The target was a TPM domain-containing protein from Alphaproteobacteria, possibly a single domain of it, with this sequence: MVRLSLLAILLLCGCARAQQPTPALELMGRVVDKAGLIDPATEIALSARLARLERETGAQLVIATTPGLDGKDIATYSLELARAWRIGDKDRNDGLLLLVAPNERKVRIEVGTGLESVMKDEICSDIIQRLMLPYLRAGDAQQAILAGTGGILDVMHYRPAKRSAA

The starting design was an 80-residue minibinder: MSELERGEREEGYDFFKEIMQEVVDESGDEASDEELAKRLLKRLIEEGLAPSNMPDDRVERYLKAMARLMKQLRERRRRQ

The predicted pose of the binder on its target:
Amino acid sequence: MVRLSLLAILLLCGCARAQQPTPALELMGRVVDKAGLIDPATEIALSARLARLERETGAQLVIATTPGLDGKDIATYSLELARAWRIGDKDRNDGLLLLVAPNERKVRIEVGTGLESVMKDEICSDIIQRLMLPYLRAGDAQQAILAGTGGILDVMHYRPAKRSAA
Amino acid sequence: MSELERGEREEGYDFFKEIMQEVVDESGDEASDEELAKRLLKRLIEEGLAPSNMPDDRVERYLKAMARLMKQLRERRRRQ
């Protein structure tokens, strides 16, 4: 890419970084299954559901699975991931990350500050403990993810409109 | 239980299935499952439900999964 600015040395150092915001949502969709817990057909359907949520409400929910936390606690890992992926609108702060670490048997819902009044800590804990951990303990991480997603959407009072293409 | 049937128990899957059925209805009986999958992915991109610039290996993985779903959907419809 050619920059018209005369100070090419400064622009070369900053140009690549400023030119290439690579939010995870645009490259990977809204389901990032690094631990291999979700079959591809479910991944596609879930990704479309989350795209629809964003279109209809503005909220960005990303689902991620990881085979490990790299020695970090899950809260640290999830916050760093949400920042690296730029989840949520920078002004509304309406991003959500559902992170599953199956080997550690840990789940976290990372909540953007714009959603803290709806997605309170005790509510997120209830979703995880009641809806997700029983499936994880039974070895059904995909159902855990589907149940947890449903719980999040219920708390947000999201009811998708029927398609009007009838 | 088939892959399609497992997906249908997930609440949001009804929306995805509706698009699949539309693609099948709009296509001739001679379209292959792979052609239907390509049409489905194109429709999802057009509606903003899938990214438009995915890496080729992800596109291939999605197309294979969608072709399996199209095969299952058409088999179910023929039995009805």

The site centered on a target helix that presented P40, A41, I44, A45, A48 and A51, with E43 near one end and R52 and R55 at the other. The target's L27 to V31 stretch and L146 lay alongside. All structures here were predicted, and the binding outcomes were computed from them rather than measured.

The M66V mutant's engagement with the target was predicted to remain steady. In binder helix 4, M66 had rested against target I44, which the shorter valine only grazed. The pose shifted and binder L44 came against I44, perhaps compensating. The starting design was kept.

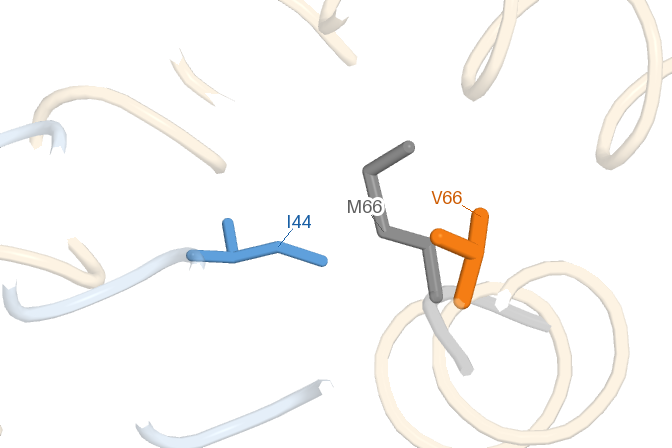
M66V beside target I44, with the old side chain gray, the new one orange and target residues blue. These views use one predicted model apiece and draw its polar contacts as dashes; a bond that most other predictions lack is treated as absent in the text.

The R58S, Y62I mutant looked, in the prediction, like a far worse binder than the best design so far. From helix 4, binder R58 had hydrogen-bonded to the backbone of target M28 and formed a salt bridge with E43, while binder Y62 hydrogen-bonded to that same glutamate and covered target I44. The mutant could not be placed reliably, plausibly because the shorter side chains could not supply those bonds.

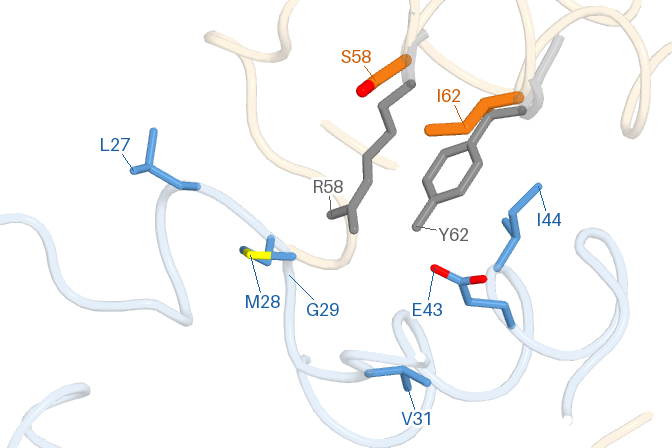
R58S and Y62I laid onto the earlier pose, near target M28, V31, E43 and I44.

Against the target, the modelled E18P, L69R mutant performed far worse. Binder E18 in helix 2 had only brushed target R163, and binder L69 in helix 4 had lain against target A41. No dependable pose emerged. Proline can disrupt a helix and arginine suits a nonpolar contact poorly, so either could have been responsible.

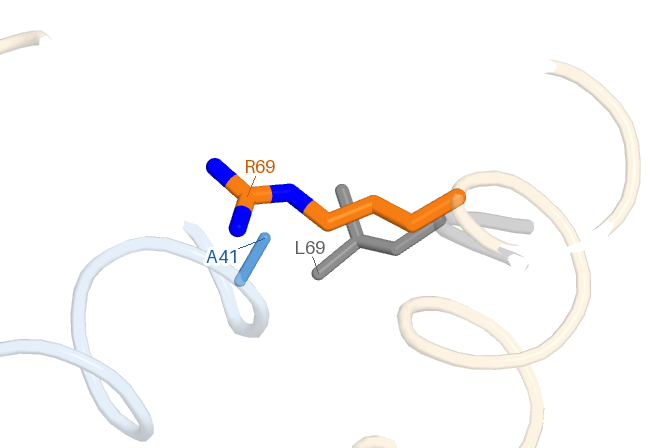
L69R beside target A41.

P55A was unfavorable for predicted binding. This binder loop proline had made only a glancing contact with target L27, yet without it the docking became uncertain. The contact does not explain the decline, though proline's rigidity may have helped shape the loop.

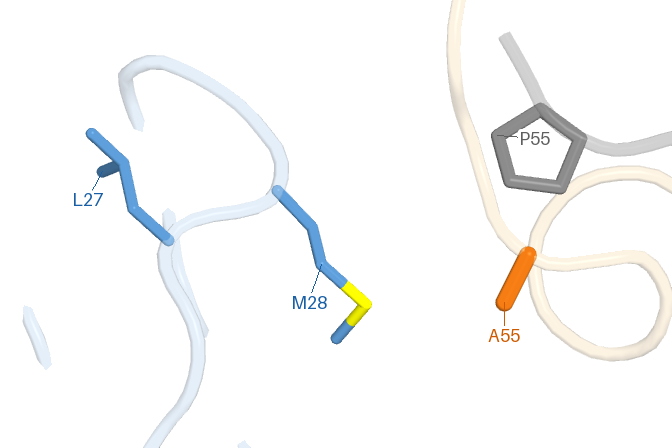
P55A near target L27 and M28.

Relative to the best design so far, Y62L greatly weakened the computed association. Binder Y62 had combined packing against target E43 and I44 with a hydrogen bond to E43, and replacing it alone left no trustworthy pose. Leucine is nonpolar but lacks the ring and hydroxyl, which suggests that hydrophobicity alone was insufficient here.

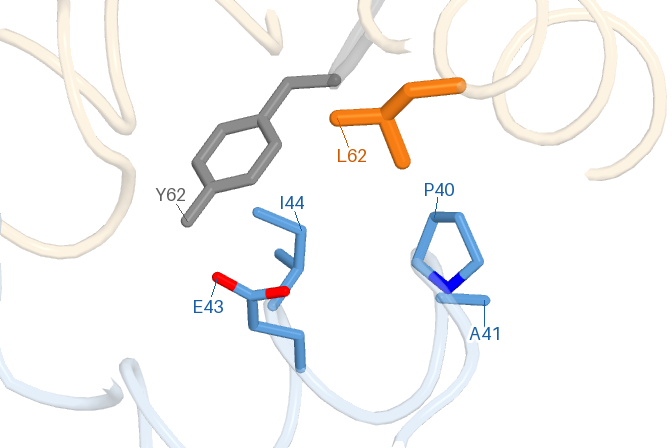
Y62L among target P40, A41, E43 and I44.

Predicted affinity increased greatly following L49V, which became the best design so far. In the binder loop after helix 3, leucine had contacted target A48, A51 and R52, whereas valine settled against S47 and A48. Nearby, binder E47 gained a salt bridge with target R55, binder G48 a backbone hydrogen bond to target R30, and binder P51 a contact with target G29. The smaller side chain probably let the whole loop sit closer.

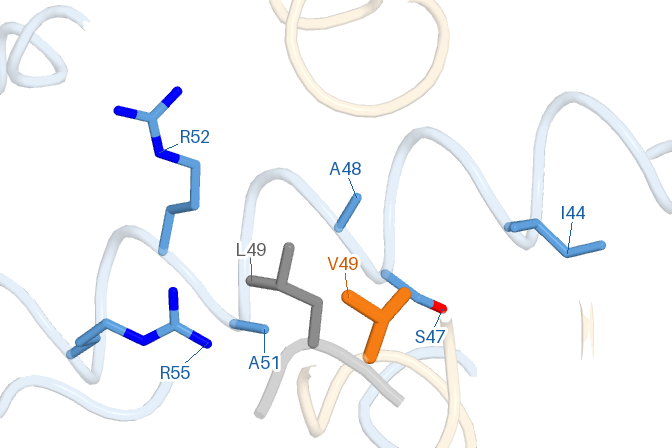
L49V facing target S47, A48, A51 and R52.

The L44Y, L69Y mutant's expected engagement faded sharply. Binder L44 in helix 3 had skimmed target I44, and binder L69 had met target A41 in the starting design. With both tyrosines present, the binder found no convincing placement. Either ring may have crowded the interface or the binder's own core.

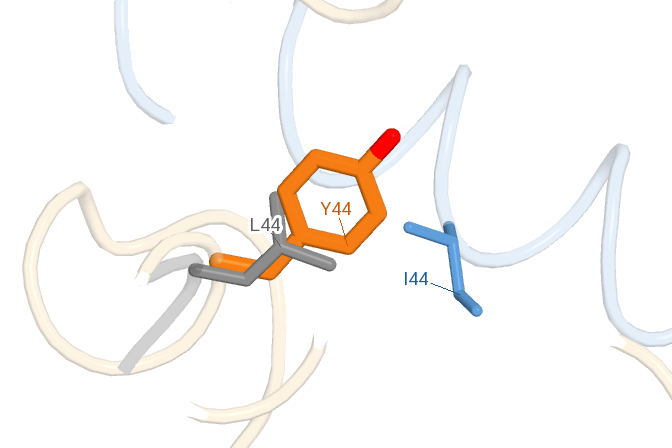
L44Y laid onto the earlier pose, beside target I44.

The modelled V49Y mutant looked like a far worse binder than the best design so far. Where valine had fitted against target S47 and A48, tyrosine stretched across A48, A51 and R55, making a backbone hydrogen bond with S47 and a hydrogen bond to R55. However, binder E47 lost its salt bridge to target R55. The ring's new contacts apparently did not repay the disturbance.

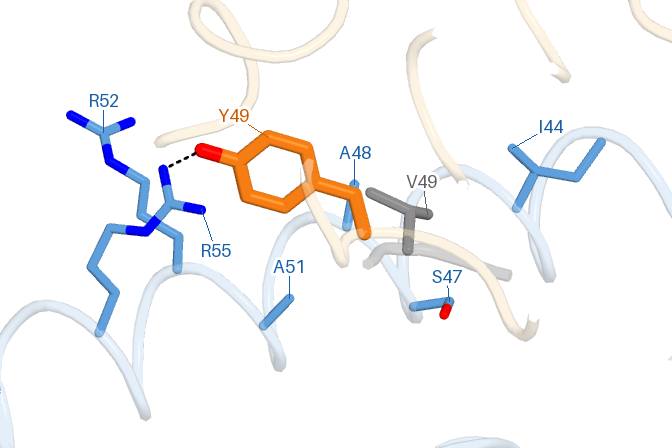
V49Y facing target S47, A48, A51 and R55.

In the prediction, the F15V, F16T mutant performed far worse against the target. In helix 2, binder F15 had covered target A48, R52 and R163, and binder F16 had covered target I44 and A45. Valine kept no consistent contact, threonine scarcely reached the target helix, and several peripheral contacts disappeared. Together, the aromatic rings seem to have provided reach and surface that the small replacements lacked.

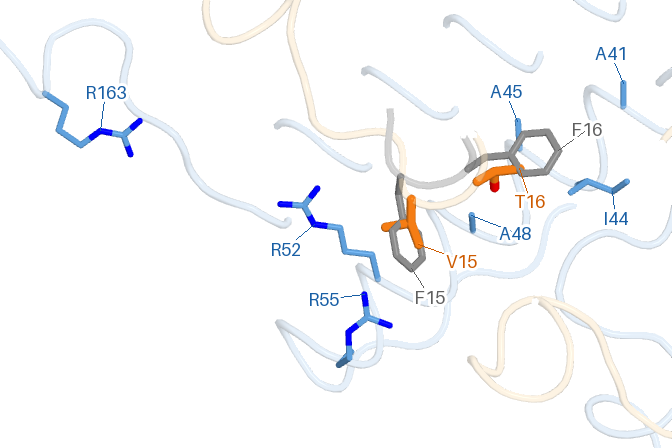
F15V and F16T opposite target I44, A45, A48, R52 and R163.

E11V was highly favorable for predicted binding and was carried forward with L49V. In helix 1, binder E11 had formed a salt bridge with target R49. Valine instead lay against target T42 and L146, with a backbone hydrogen bond to R49, while binder F15 gained contact with target R55 and binder R61 with target P40. Nonpolar packing here was probably worth more than an ion pair competing with water.

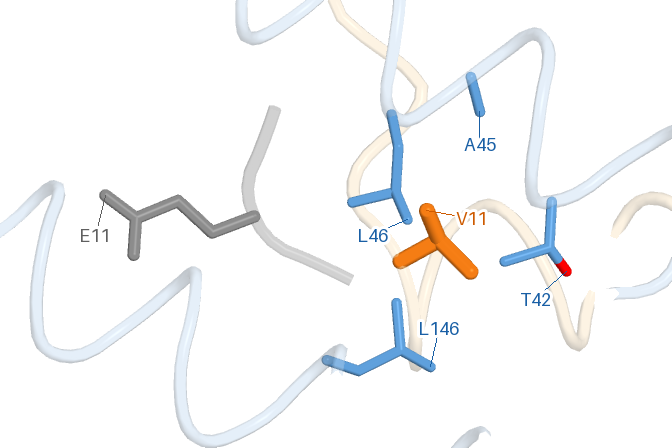
E11V with the old binder laid onto the new pose, near target T42, A45, L46 and L146.

Together, G48I and R61A greatly weakened the modelled association. Binder G48 had supplied the loop's backbone hydrogen bond to target R30, and binder R61 in helix 4 had leaned on target P40. The mutant's pose was unresolved. Glycine permits backbone angles that isoleucine resists, but that possible cost could not be separated from the loss of arginine.

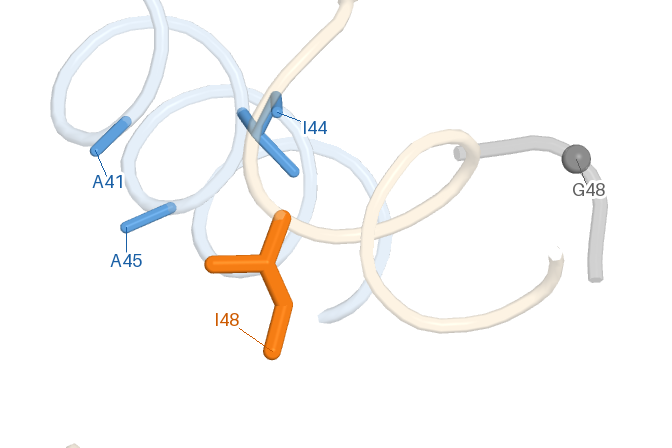
G48I laid onto the earlier pose, with target A41, I44 and A45.

Computed affinity increased following G7L and A50L, and both substitutions joined the best design so far. Neither original residue had held a stable target contact. Binder L7 in helix 1 now covered target A41, T42 and A45, whereas binder L50 in the loop just reached target S47. Binder V11 moved from target T42 to A45 and L46, and binder R58 lost its salt bridge with target E43. The contacts point toward L7, although neither substitution was tested alone.

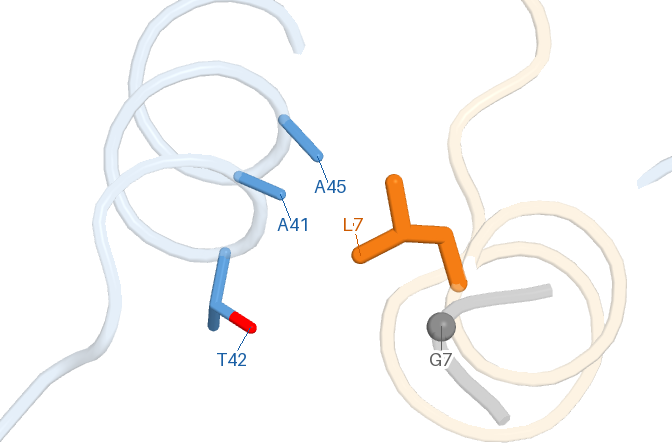
G7L opposite target A41, T42 and A45.

The D14P, F15I mutant's predicted engagement held about steady, and it was not retained. Position 14 in binder helix 2 had no lasting target contact before or after. Isoleucine at 15 preserved the contacts with target A48 and R52 but not R55. Binder E47 lost a backbone hydrogen bond to target R55 as binder V49 gained one to target R30. An aromatic ring at 15 therefore seemed dispensable.

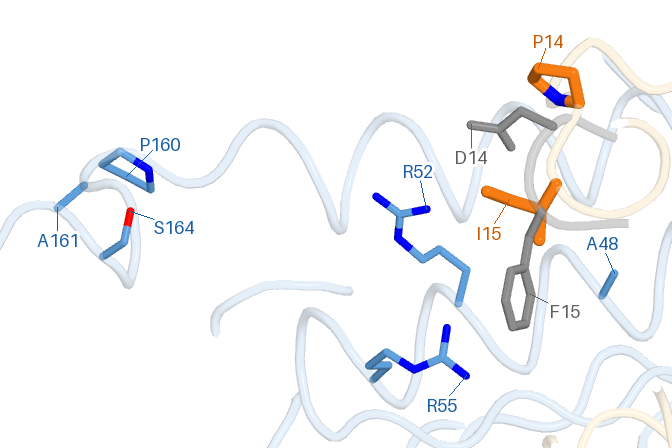
F15I and D14P with target A48, R52, R55, P160, A161 and S164.

The modelled D14M mutant looked like neither a better nor a worse binder, leaving the best design so far unchanged. Methionine, like aspartate and proline, found no regular partner on the target, which probably explains the tolerance. Contacts from binder V11 to target L146 and from binder F15 to target R55 lapsed without evident cost.

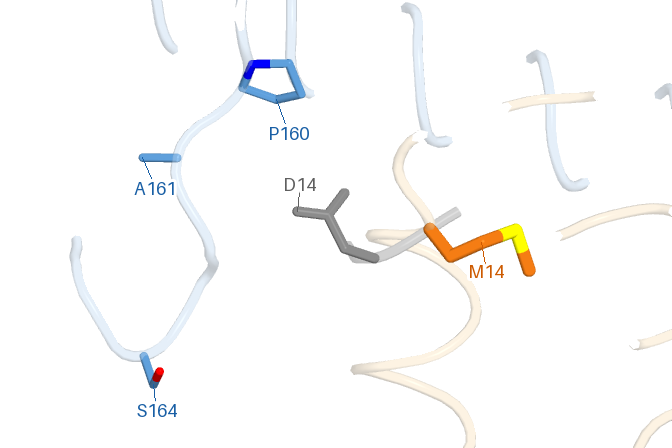
D14M with target P160, A161 and S164.

The E10S, V49I mutant was predicted to perform on par with the best design so far and was not adopted. In binder helix 1, E10 had lightly touched target Q143 and L146, and serine rested against L146. Isoleucine at 49 met target S47, A48 and A51, just as valine by then did. Both branch at the beta carbon, unlike leucine and tyrosine, so shape may have mattered more than size alone, though E10S could have masked a difference.

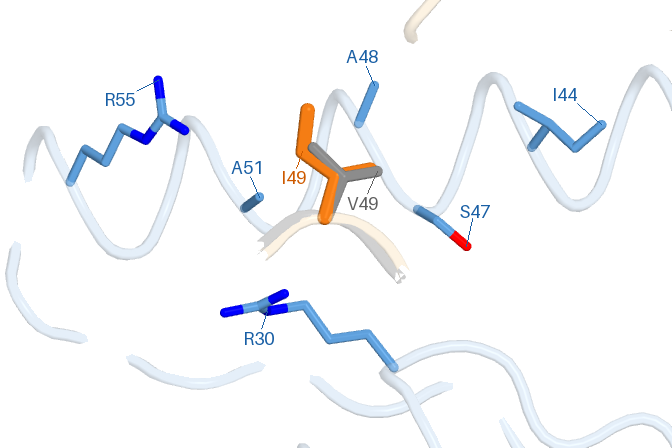
V49I facing target R30, S47, A48 and A51.

The best design overall carried G7L, E11V, L49V and A50L, had a confidently predicted interface, and ranked far above the start: MSELERLEREVGYDFFKEIMQEVVDESGDEASDEELAKRLLKRLIEEGVLPSNMPDDRVERYLKAMARLMKQLRERRRRQ

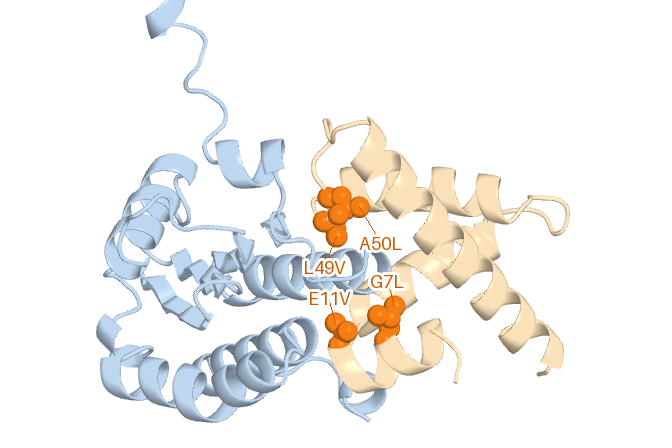
The final complex, with the target pale blue, the binder pale orange and side chains that differ from the start as orange spheres.

The predictions favored a binder that covered the target's alanine-rich helix with closely fitted nonpolar side chains. These included leucine at binder position 7, valine at 11, sizeable hydrophobic residues at 15 and 16, and a compact beta-branched residue at 49. Polar anchors bordered this patch: binder Y62 to target E43, binder E47 to target R55, the backbone at binder G48 to target R30, and binder R58 to the target backbone at M28 and V31.

On the binder, the predictions disfavored leucine or tyrosine at 49, glutamate at 11, leucine at 62 and alanine in place of P55. Paired substitutions also warned, with less certainty about each position, against shrinking 15 and 16 together, placing proline at 18, enlarging 44, 48 or 69, and shortening the arginines at 58 and 61.